# Fitting a nanobody to an FtsK gamma domain

How does a binder grip a surface where greasy side chains sit among charged ones? This site on a Bacillus FtsK gamma domain-containing protein offers tryptophan, tyrosine and methionine to cover, but the neighbouring glutamates and lysines need polar partners if they are to shed water.

Target: MKKSLTYEEVRDWVMSNPFGDRTMSPIAIKYRYMISYMDAAKFLERLEQDGIVSQWDEVVGSPRTILKTSQSSGNV

Starting nanobody: QVQLVESGGGLVQAGGSLRLSCAASGFTSNILRMRWYRQAPGKEREWVAAISRFLGRTYYADSVKGRFTISRDNAKNTVYLQMNSLKPEDTAVYYCNVEYLENDDGPDDYWGQGTQVTVSA

The predicted pose of the binder on its target:
Amino acid sequence: MKKSLTYEEVRDWVMSNPFGDRTMSPIAIKYRYMISYMDAAKFLERLEQDGIVSQWDEVVGSPRTILKTSQSSGNV
Amino acid sequence: QVQLVESGGGLVQAGGSLRLSCAASGFTSNILRMRWYRQAPGKEREWVAAISRFLGRTYYADSVKGRFTISRDNAKNTVYLQMNSLKPEDTAVYYCNVEYLENDDGPDDYWGQGTQVTVSA
């Protein structure tokens, strides 16, 4: 059964810090879910609106910084 | 052919207003972000404002925040810059820029030729 990709699924994956370095890009989402670049960029706009990733910088295609993660760092 | 055409520049007194337009023709629906830059004589080009494709989020350089407003008409593929409370230091050539996706591998930048804005004291 094919299931539509939801924002919540993408958000939860992004918040897991999947590459360990707090980076995220449209290309990473594109390949993770096998979707178009435009659809990945749309998810990133919503992630930015929700405060989960940083706003774009002025360099085309540069990765965003993950600002909120679901993982505990072990530091308080 | 893809083209960006800026218009609306001119001479205005300090405290005045101008509205710049940037019409994008020959582009498909794959424009991601539209931006304004400016370059004053003897200075490097600097970013001014941006508007995002999907949510229409707007972003401004600190020097123009509260005075300039970027907006977009998706039906006309046109971005606007409403410039209020203009100051002599806003004098520059204003450039339109689009982040455009020609294929699914990532976007590239396209630039207009610029429009002169001159603000007299």
């Amino acid at each position: 059964m094919k299931k539509s990709l939801t924002y919540e699924e993408v958000r939860d994956w992004v918040m897991s810090n999947p590459f360990g370095d707090r980076t995220m890009s449209p290309i990473a989402i594109k390949y993770r879910y096998m979707i178009s670049y435009m659809d990945a960029a749309k998810f990133l706009e919503r992630l930015e609106q929700d405060g989960i990733v940083s706003q774009w910088d002025e360099v085309v295609g540069s990765p965003r910084t993950i600002l909120k993660t679901s993982q505990s760092s072990g530091n308080v | 052919q893809v083209q960006l055409v800026e218009s609306g520049g001119g001479l205005v007194q300090a405290g005045g207003s101008l509205r710049l337009s940037c019409a994008a023709s020959g582009f498909t629906s794959n424009i991601l972000r539209m931006r304004w830059y400016r370059q004053a004589p003897g200075k490097e080009r600097e970013w001014v404002a941006a508007i995002s494709r999907f949510l229409g989020r707007t972003y401004y350089a600190d020097s123009v925040k509260g005075r300039f407003t970027i907006s977009r008409d998706n039906a006309k593929n046109t971005v606007y810059l409403q410039m209020n409370s203009l100051k002599p230091e806003d004098t520059a050539v204003y450039y339109c820029n689009v982040e455009y996706l020609e294929n699914d591998d990532g976007p590239d930048d396209y630039w207009g030729q610029g429009t002169q804005v001159t603000v007299s004291a």

Numbering is sequential along each chain. Of the nanobody's binding loops, CDR1 starts against target Y37, M38 and W56, CDR2 follows the helix bearing E45 and E48, and CDR3 reaches K30, Y37 and V60. Each mutant is made from the running best. All structures and binding effects here come from computation, not measurement.

## L32S, S52T, D108E and D109N

Problem: What is their predicted effect on binding?

Solution: Strongly negative, so the starting design stays. Binder L32 ordinarily rests against target Y37 and M38, and S52 hydrogen-bonds to target E45, while the two aspartates make little contact. The mutant has no reliable pose, and no single mutation can be blamed.

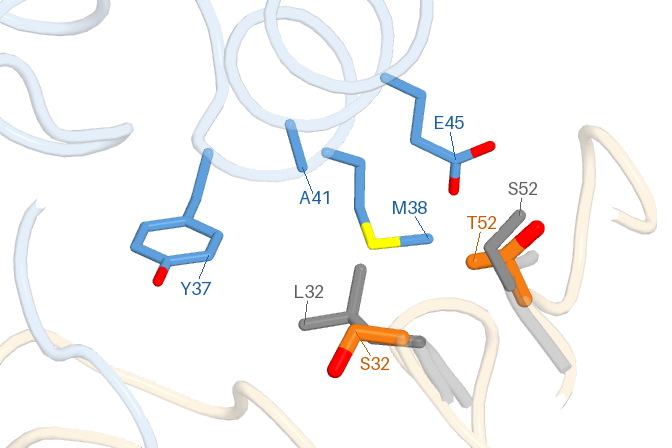
L32S and S52T overlaid on the earlier pose near target Y37, M38, A41 and E45, with old side chains gray, new ones orange and target residues blue. Dashes in these pictures mark polar contacts in a single prediction; some don't hold up in repeat predictions, and the text doesn't count them.

## R57T and D105W

Problem: Do these make the modelled binder less effective?

Solution: No, more effective, and both carry forward. Binder position 57 gives up a salt bridge to target E48. In CDR3, tryptophan lies against target K30 and Y31, where aspartate only grazed I27. Either mutation could supply the gain.

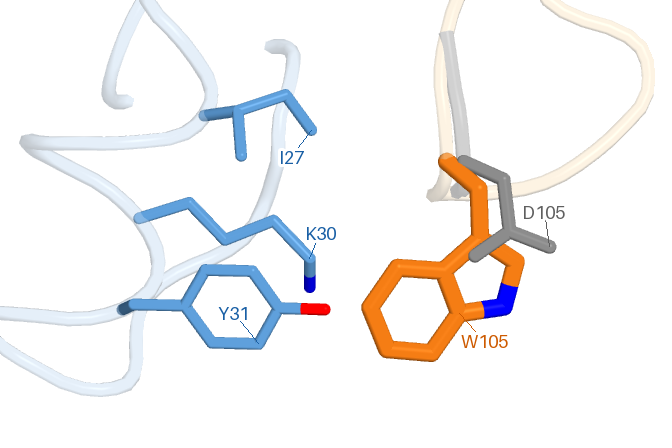
D105W beside target I27, K30 and Y31.

## L32M, R33L, F54L and E102P

Problem: Is this a stronger predicted binder than the running best, or a weaker one?

Solution: A stronger one, and all four are kept. Binder M32 and L33 retain their predecessors' partners, and P102 makes no lasting contact. The smaller L54 still covers target M38, A41 and K42 but releases E45, while binder T57 gains hydrogen bonds to target E45 and Q49. CDR2 may be settling into a better fit.

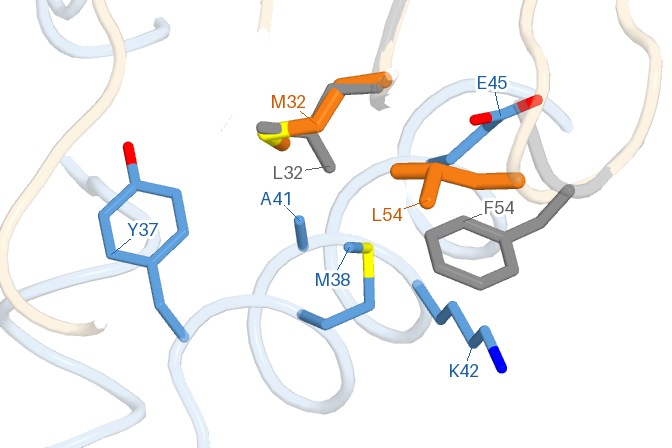
F54L and L32M beside target Y37, M38, A41, K42 and E45.

## L55H

Problem: Would this be a stronger or weaker candidate?

Solution: Much weaker, the prediction suggests. In CDR2, L55 leans on target E45 and R46, and its backbone hydrogen-bonds to E45. Histidine yields no convincing pose, perhaps because a polar ring fits poorly against those side chains' carbon stems.

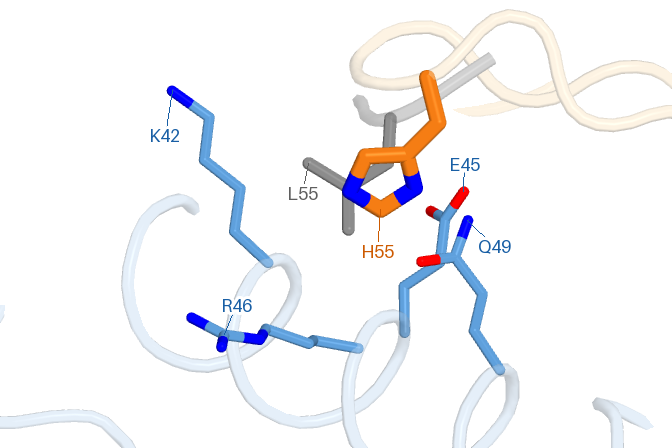
L55H overlaid near target K42, E45, R46 and Q49.

## D104L

Problem: Would this help or hurt the modelled interaction?

Solution: Hurt, badly. In CDR3, D104 forms a salt bridge with target K30 and hydrogen-bonds to the backbone of target Y37. Leucine's side chain can do neither, which probably explains why the pose becomes uncertain.

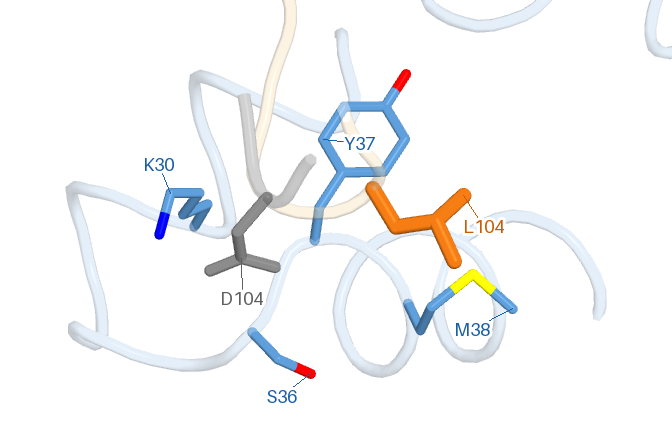
D104L beside target K30, S36, Y37 and M38.

## Y59E

Problem: What affinity change is expected?

Solution: A large decrease. In CDR2, Y59 hydrogen-bonds to target E48 and nestles against E48, Q55 and W56. Glutamate removes the ring and could repel E48, and no dependable pose emerges.

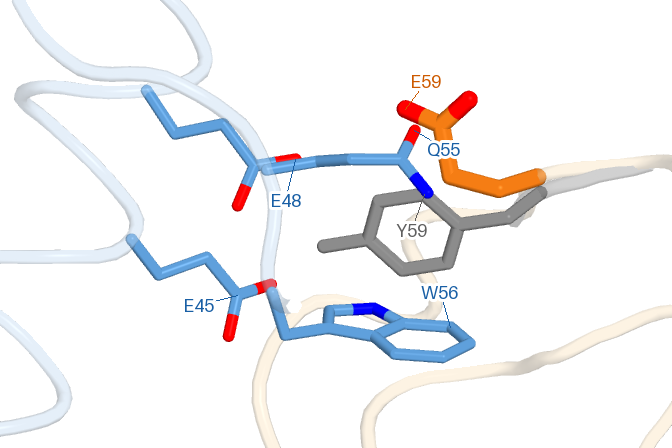
Y59E overlaid near target E45, E48, Q55 and W56.

## Y59Q and W105D

Problem: How does this pair affect computed binding?

Solution: Very negatively, with no settled pose. Binder W105 only brushes the target in the running best, so suspicion falls on losing Y59's ring from target Q55 and W56, though the pair cannot prove it.

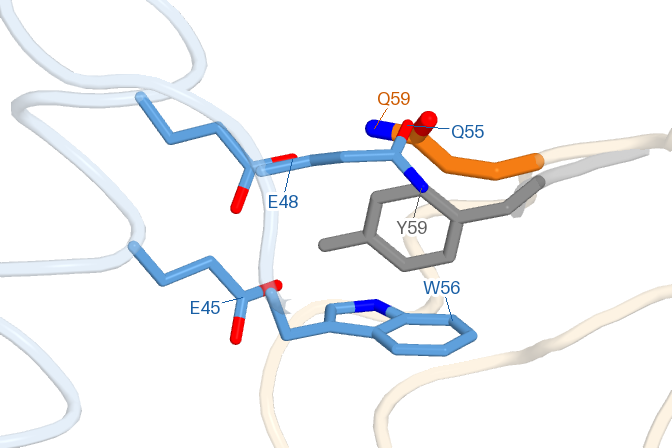
Y59Q overlaid near target E45, E48, Q55 and W56.

## T57S and Y59H

Problem: Do these render the binder less effective?

Solution: Yes, far less in the prediction, which cannot place it reliably. Serine and histidine can both hydrogen-bond, but these smaller side chains may not reproduce CDR2's fit against target E45, E48 and Q49.

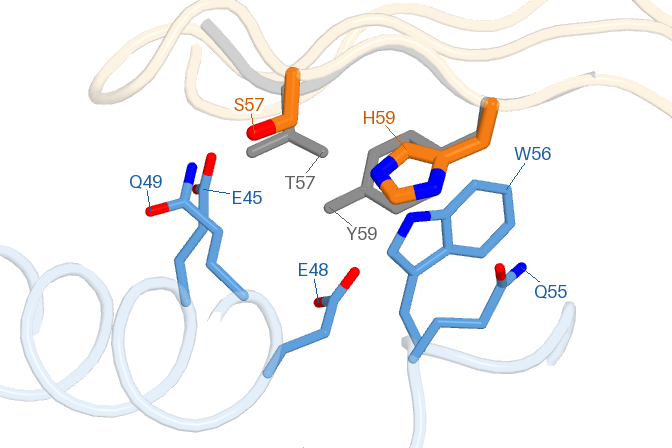
Y59H and T57S overlaid near target E45, E48, Q49, Q55 and W56.

## M32L and L54F

Problem: Which describes this mutant, stronger or weaker than the running best?

Solution: A much weaker predicted binder. Binder L32 keeps target M38 but loses Y37, F54 loses target A41, and T57's backbone bond to target E45 disappears. At least one of M32 and L54 evidently suits this background better than the original residue.

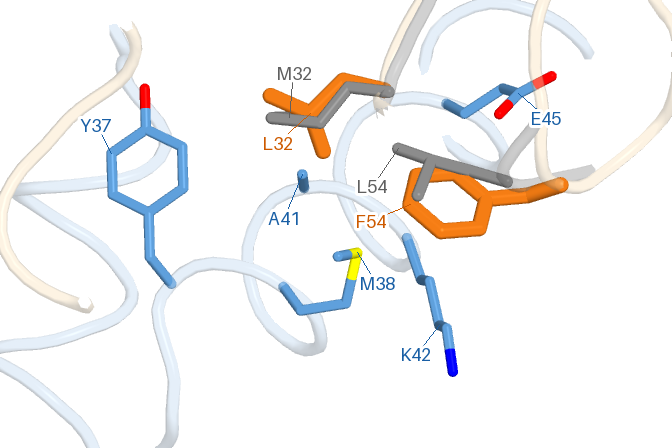
L54F and M32L beside target Y37, M38, A41, K42 and E45.

## N30L, L33Y, L55R and T57R

Problem: Do these make a stronger or weaker candidate?

Solution: Far weaker, it seems from the model, with no clear pose. The arginines replace binder residues that contact target E45, R46 and Q49, and R55 might be repelled by R46. Binder Y33 could also crowd target W56.

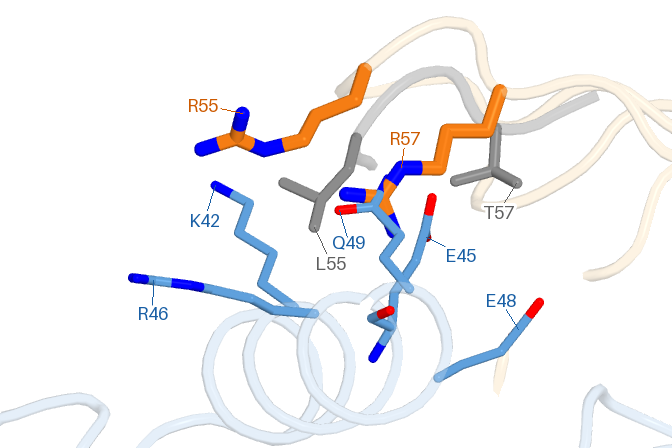
T57R and L55R overlaid near target K42, E45, R46, E48 and Q49.

## L33I, L55F, P107S and D109E

Problem: Would these help or hurt predicted binding?

Solution: Hurt, severely. They alter the binder's packing against target W56 (position 33), E45 and R46 (55), and the V60 region (107 and 109). Without a trustworthy pose, the effects cannot be separated.

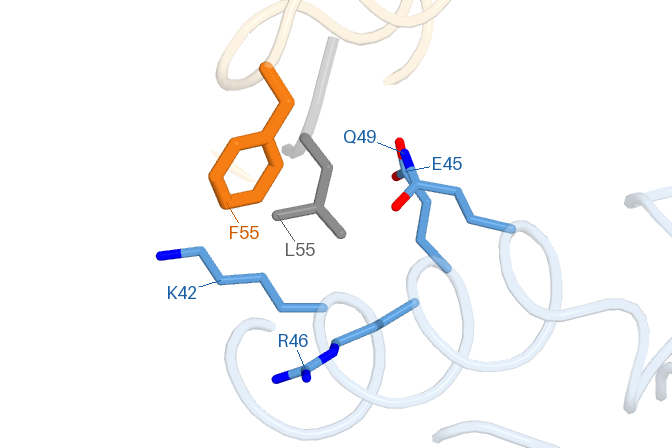
L55F overlaid near target K42, E45, R46 and Q49.

## L54T and Y59D

Problem: What is the expected change in affinity?

Solution: A steep decrease, leaving the pose unresolved. Threonine offers less hydrocarbon to target M38 and A41, while aspartate would put negative charge near target E48. Both plausibly contribute.

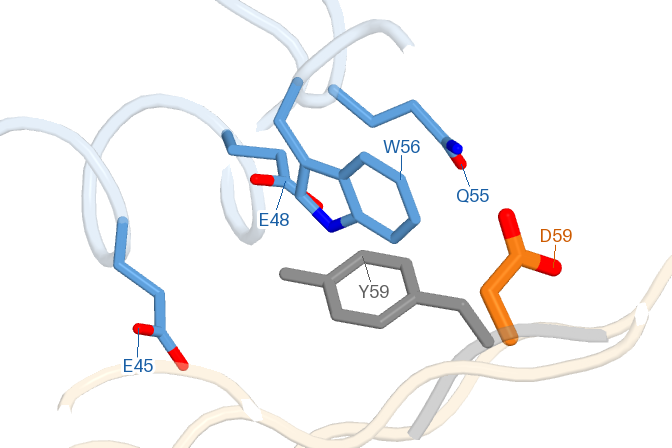
Y59D overlaid near target E45, E48, Q55 and W56.

## R35F

Problem: What is its computed effect on binding?

Solution: Sharply negative. Binder R35 lies against target W56, and phenylalanine gives no credible pose. A rigid ring may be unable to replace a flexible, positive side chain beside tryptophan and the target's acidic loop.

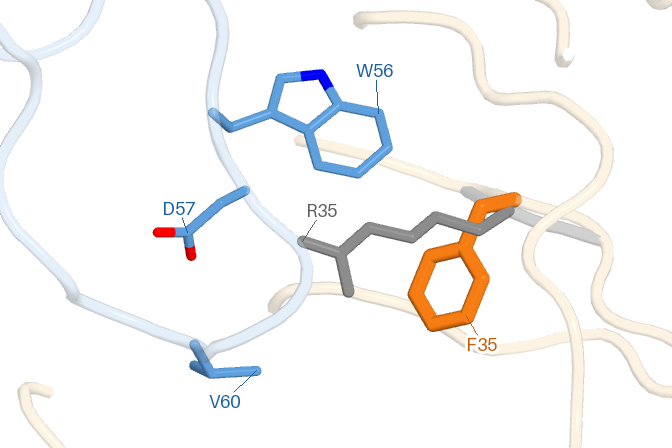
R35F overlaid near target W56, D57 and V60.

## R53F

Problem: Does this make the modelled binder less effective?

Solution: No, more effective, and it becomes the running best. Neither residue at this CDR2 position steadily touches the target. Elsewhere, binder W105 settles against target K30 and Y31, while binder W47 leaves target E58. These shifts do not clearly explain the gain.

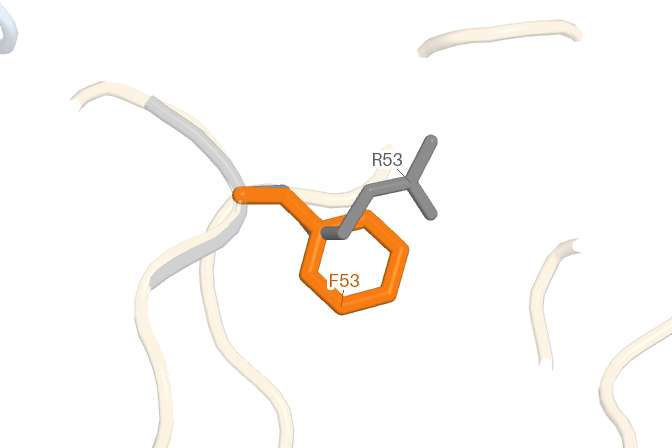
R53F, with no target residue close enough to draw.

## G106P

Problem: Is this mutant stronger or weaker than the running best?

Solution: Much weaker, by prediction. Binder G106 only skims target Y37, but with proline its neighbours lose packing against target Y31, V60 and G61, despite some new contacts elsewhere. Proline's restricted backbone probably reshapes CDR3.

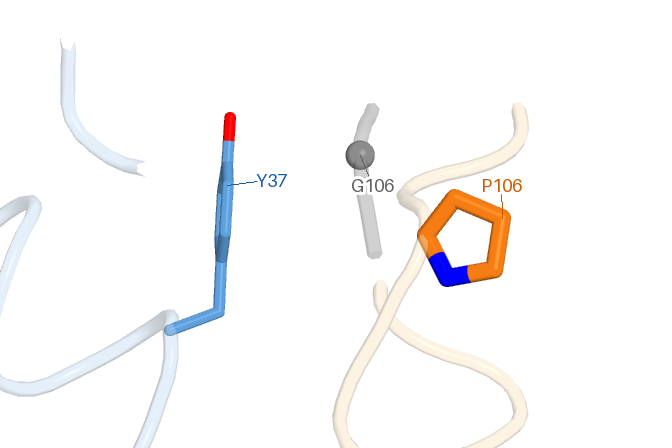
G106P beside target Y37.

## L33G, S52T, L54V and W105D

Problem: Would this candidate be stronger or weaker?

Solution: Far weaker, the model suggests. Binder G33 nearly lets go of target W56, as framework W47 also loses its packing there. Binder V54 holds only target K42, and D105 makes glancing contacts. New hydrogen bonds to the target's D57 and E58 backbone apparently cannot compensate.

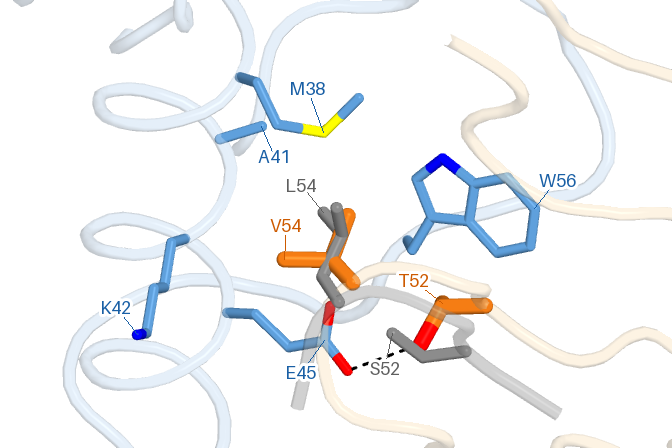
L54V and S52T beside target M38, A41, K42, E45 and W56.

## Y59F

Problem: Would this help or hurt the predicted interaction?

Solution: Hurt, greatly. The binder's ring still sits against target E48, Q55 and W56, but the hydrogen bond to E48 is gone. Only a hydroxyl has been removed, which suggests that covering this carboxylate without a polar partner is costly.

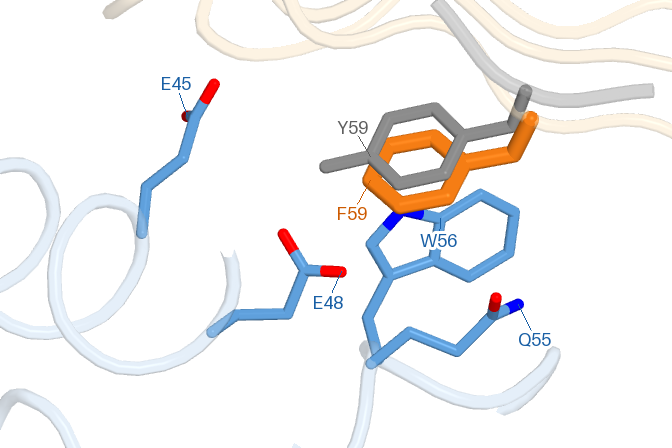
Y59F beside target E45, E48, Q55 and W56.

## W105D

Problem: What affinity change is expected here?

Solution: None to speak of, so W105 stays. Aspartate loses the binder's close packing against target K30 and Y31 at little apparent cost. This hints that R57T drove the earlier paired gain, although the background has since changed.

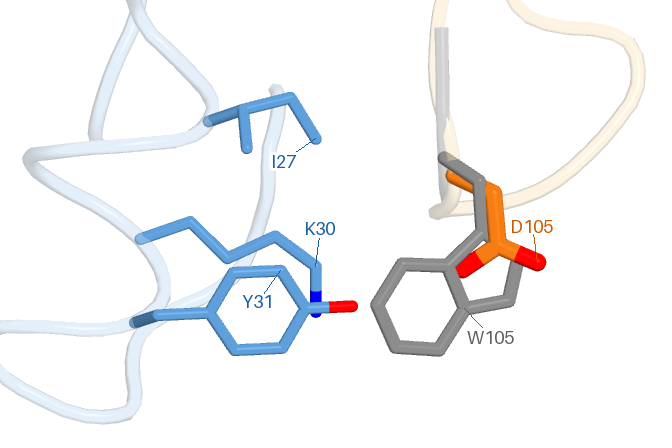
W105D beside target I27, K30 and Y31.

## S52E and E99Q

Problem: What is this pair's predicted effect?

Solution: Heavily negative, with no reliable pose, so neither is kept. Binder S52 hydrogen-bonds to target E45, which a longer, negative glutamate would probably repel. Changing binder E99, which rests on target V60, may also matter.

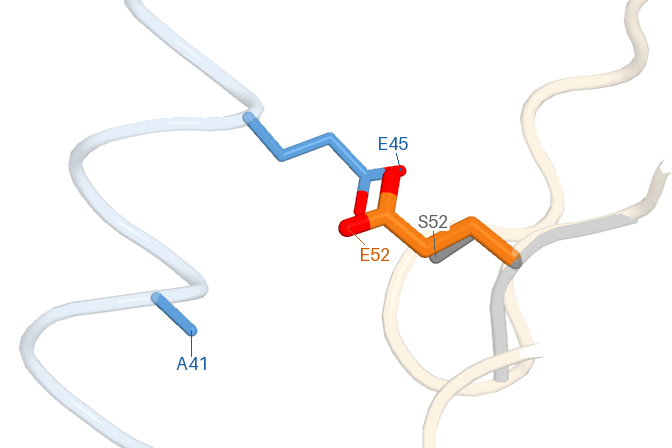
S52E overlaid near target A41 and E45.

## What this target wants

The overall best carries L32M, R33L, R53F, F54L, R57T, E102P and D105W. It has a confidently modelled interface and is predicted to bind far better than the start.

Final nanobody: QVQLVESGGGLVQAGGSLRLSCAASGFTSNIMLMRWYRQAPGKEREWVAAISFLLGTTYYADSVKGRFTISRDNAKNTVYLQMNSLKPEDTAVYYCNVEYLPNDWGPDDYWGQGTQVTVSA

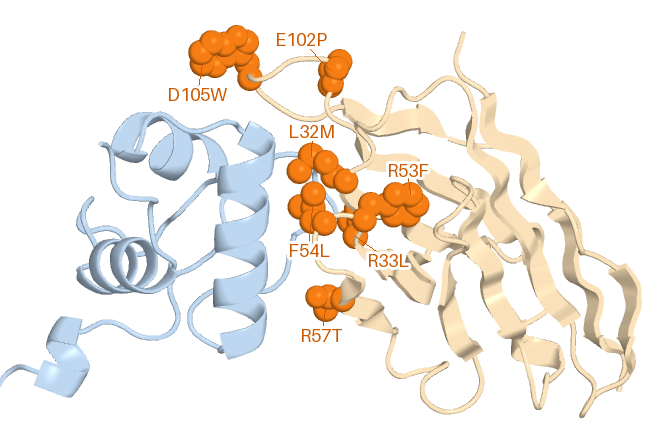
The final complex, with the target pale blue, the binder pale orange and side chains that differ from the start as orange spheres.

The predictions favor precise polar partners for the target's charges. The clearest are binder Y59, whose hydroxyl meets target E48, and binder D104, paired with target K30. Small hydroxyl side chains at binder 52 and 57 serve target E45 and Q49, though neither position is tested alone.

Around these, the favored design packs binder M32 and L54 against target M38 and its neighbours, binder L55 against target E45 and R46, and binder L33 and R35 against target W56. Glycine suits binder position 106, phenylalanine helps at 53 for unclear reasons, and 105 accepts tryptophan or aspartate.

The predictions argue against placing acids opposite target E45 and E48, removing the polar groups of binder Y59 or D104, putting rings at binder 35 or 55, and stiffening position 106 with proline.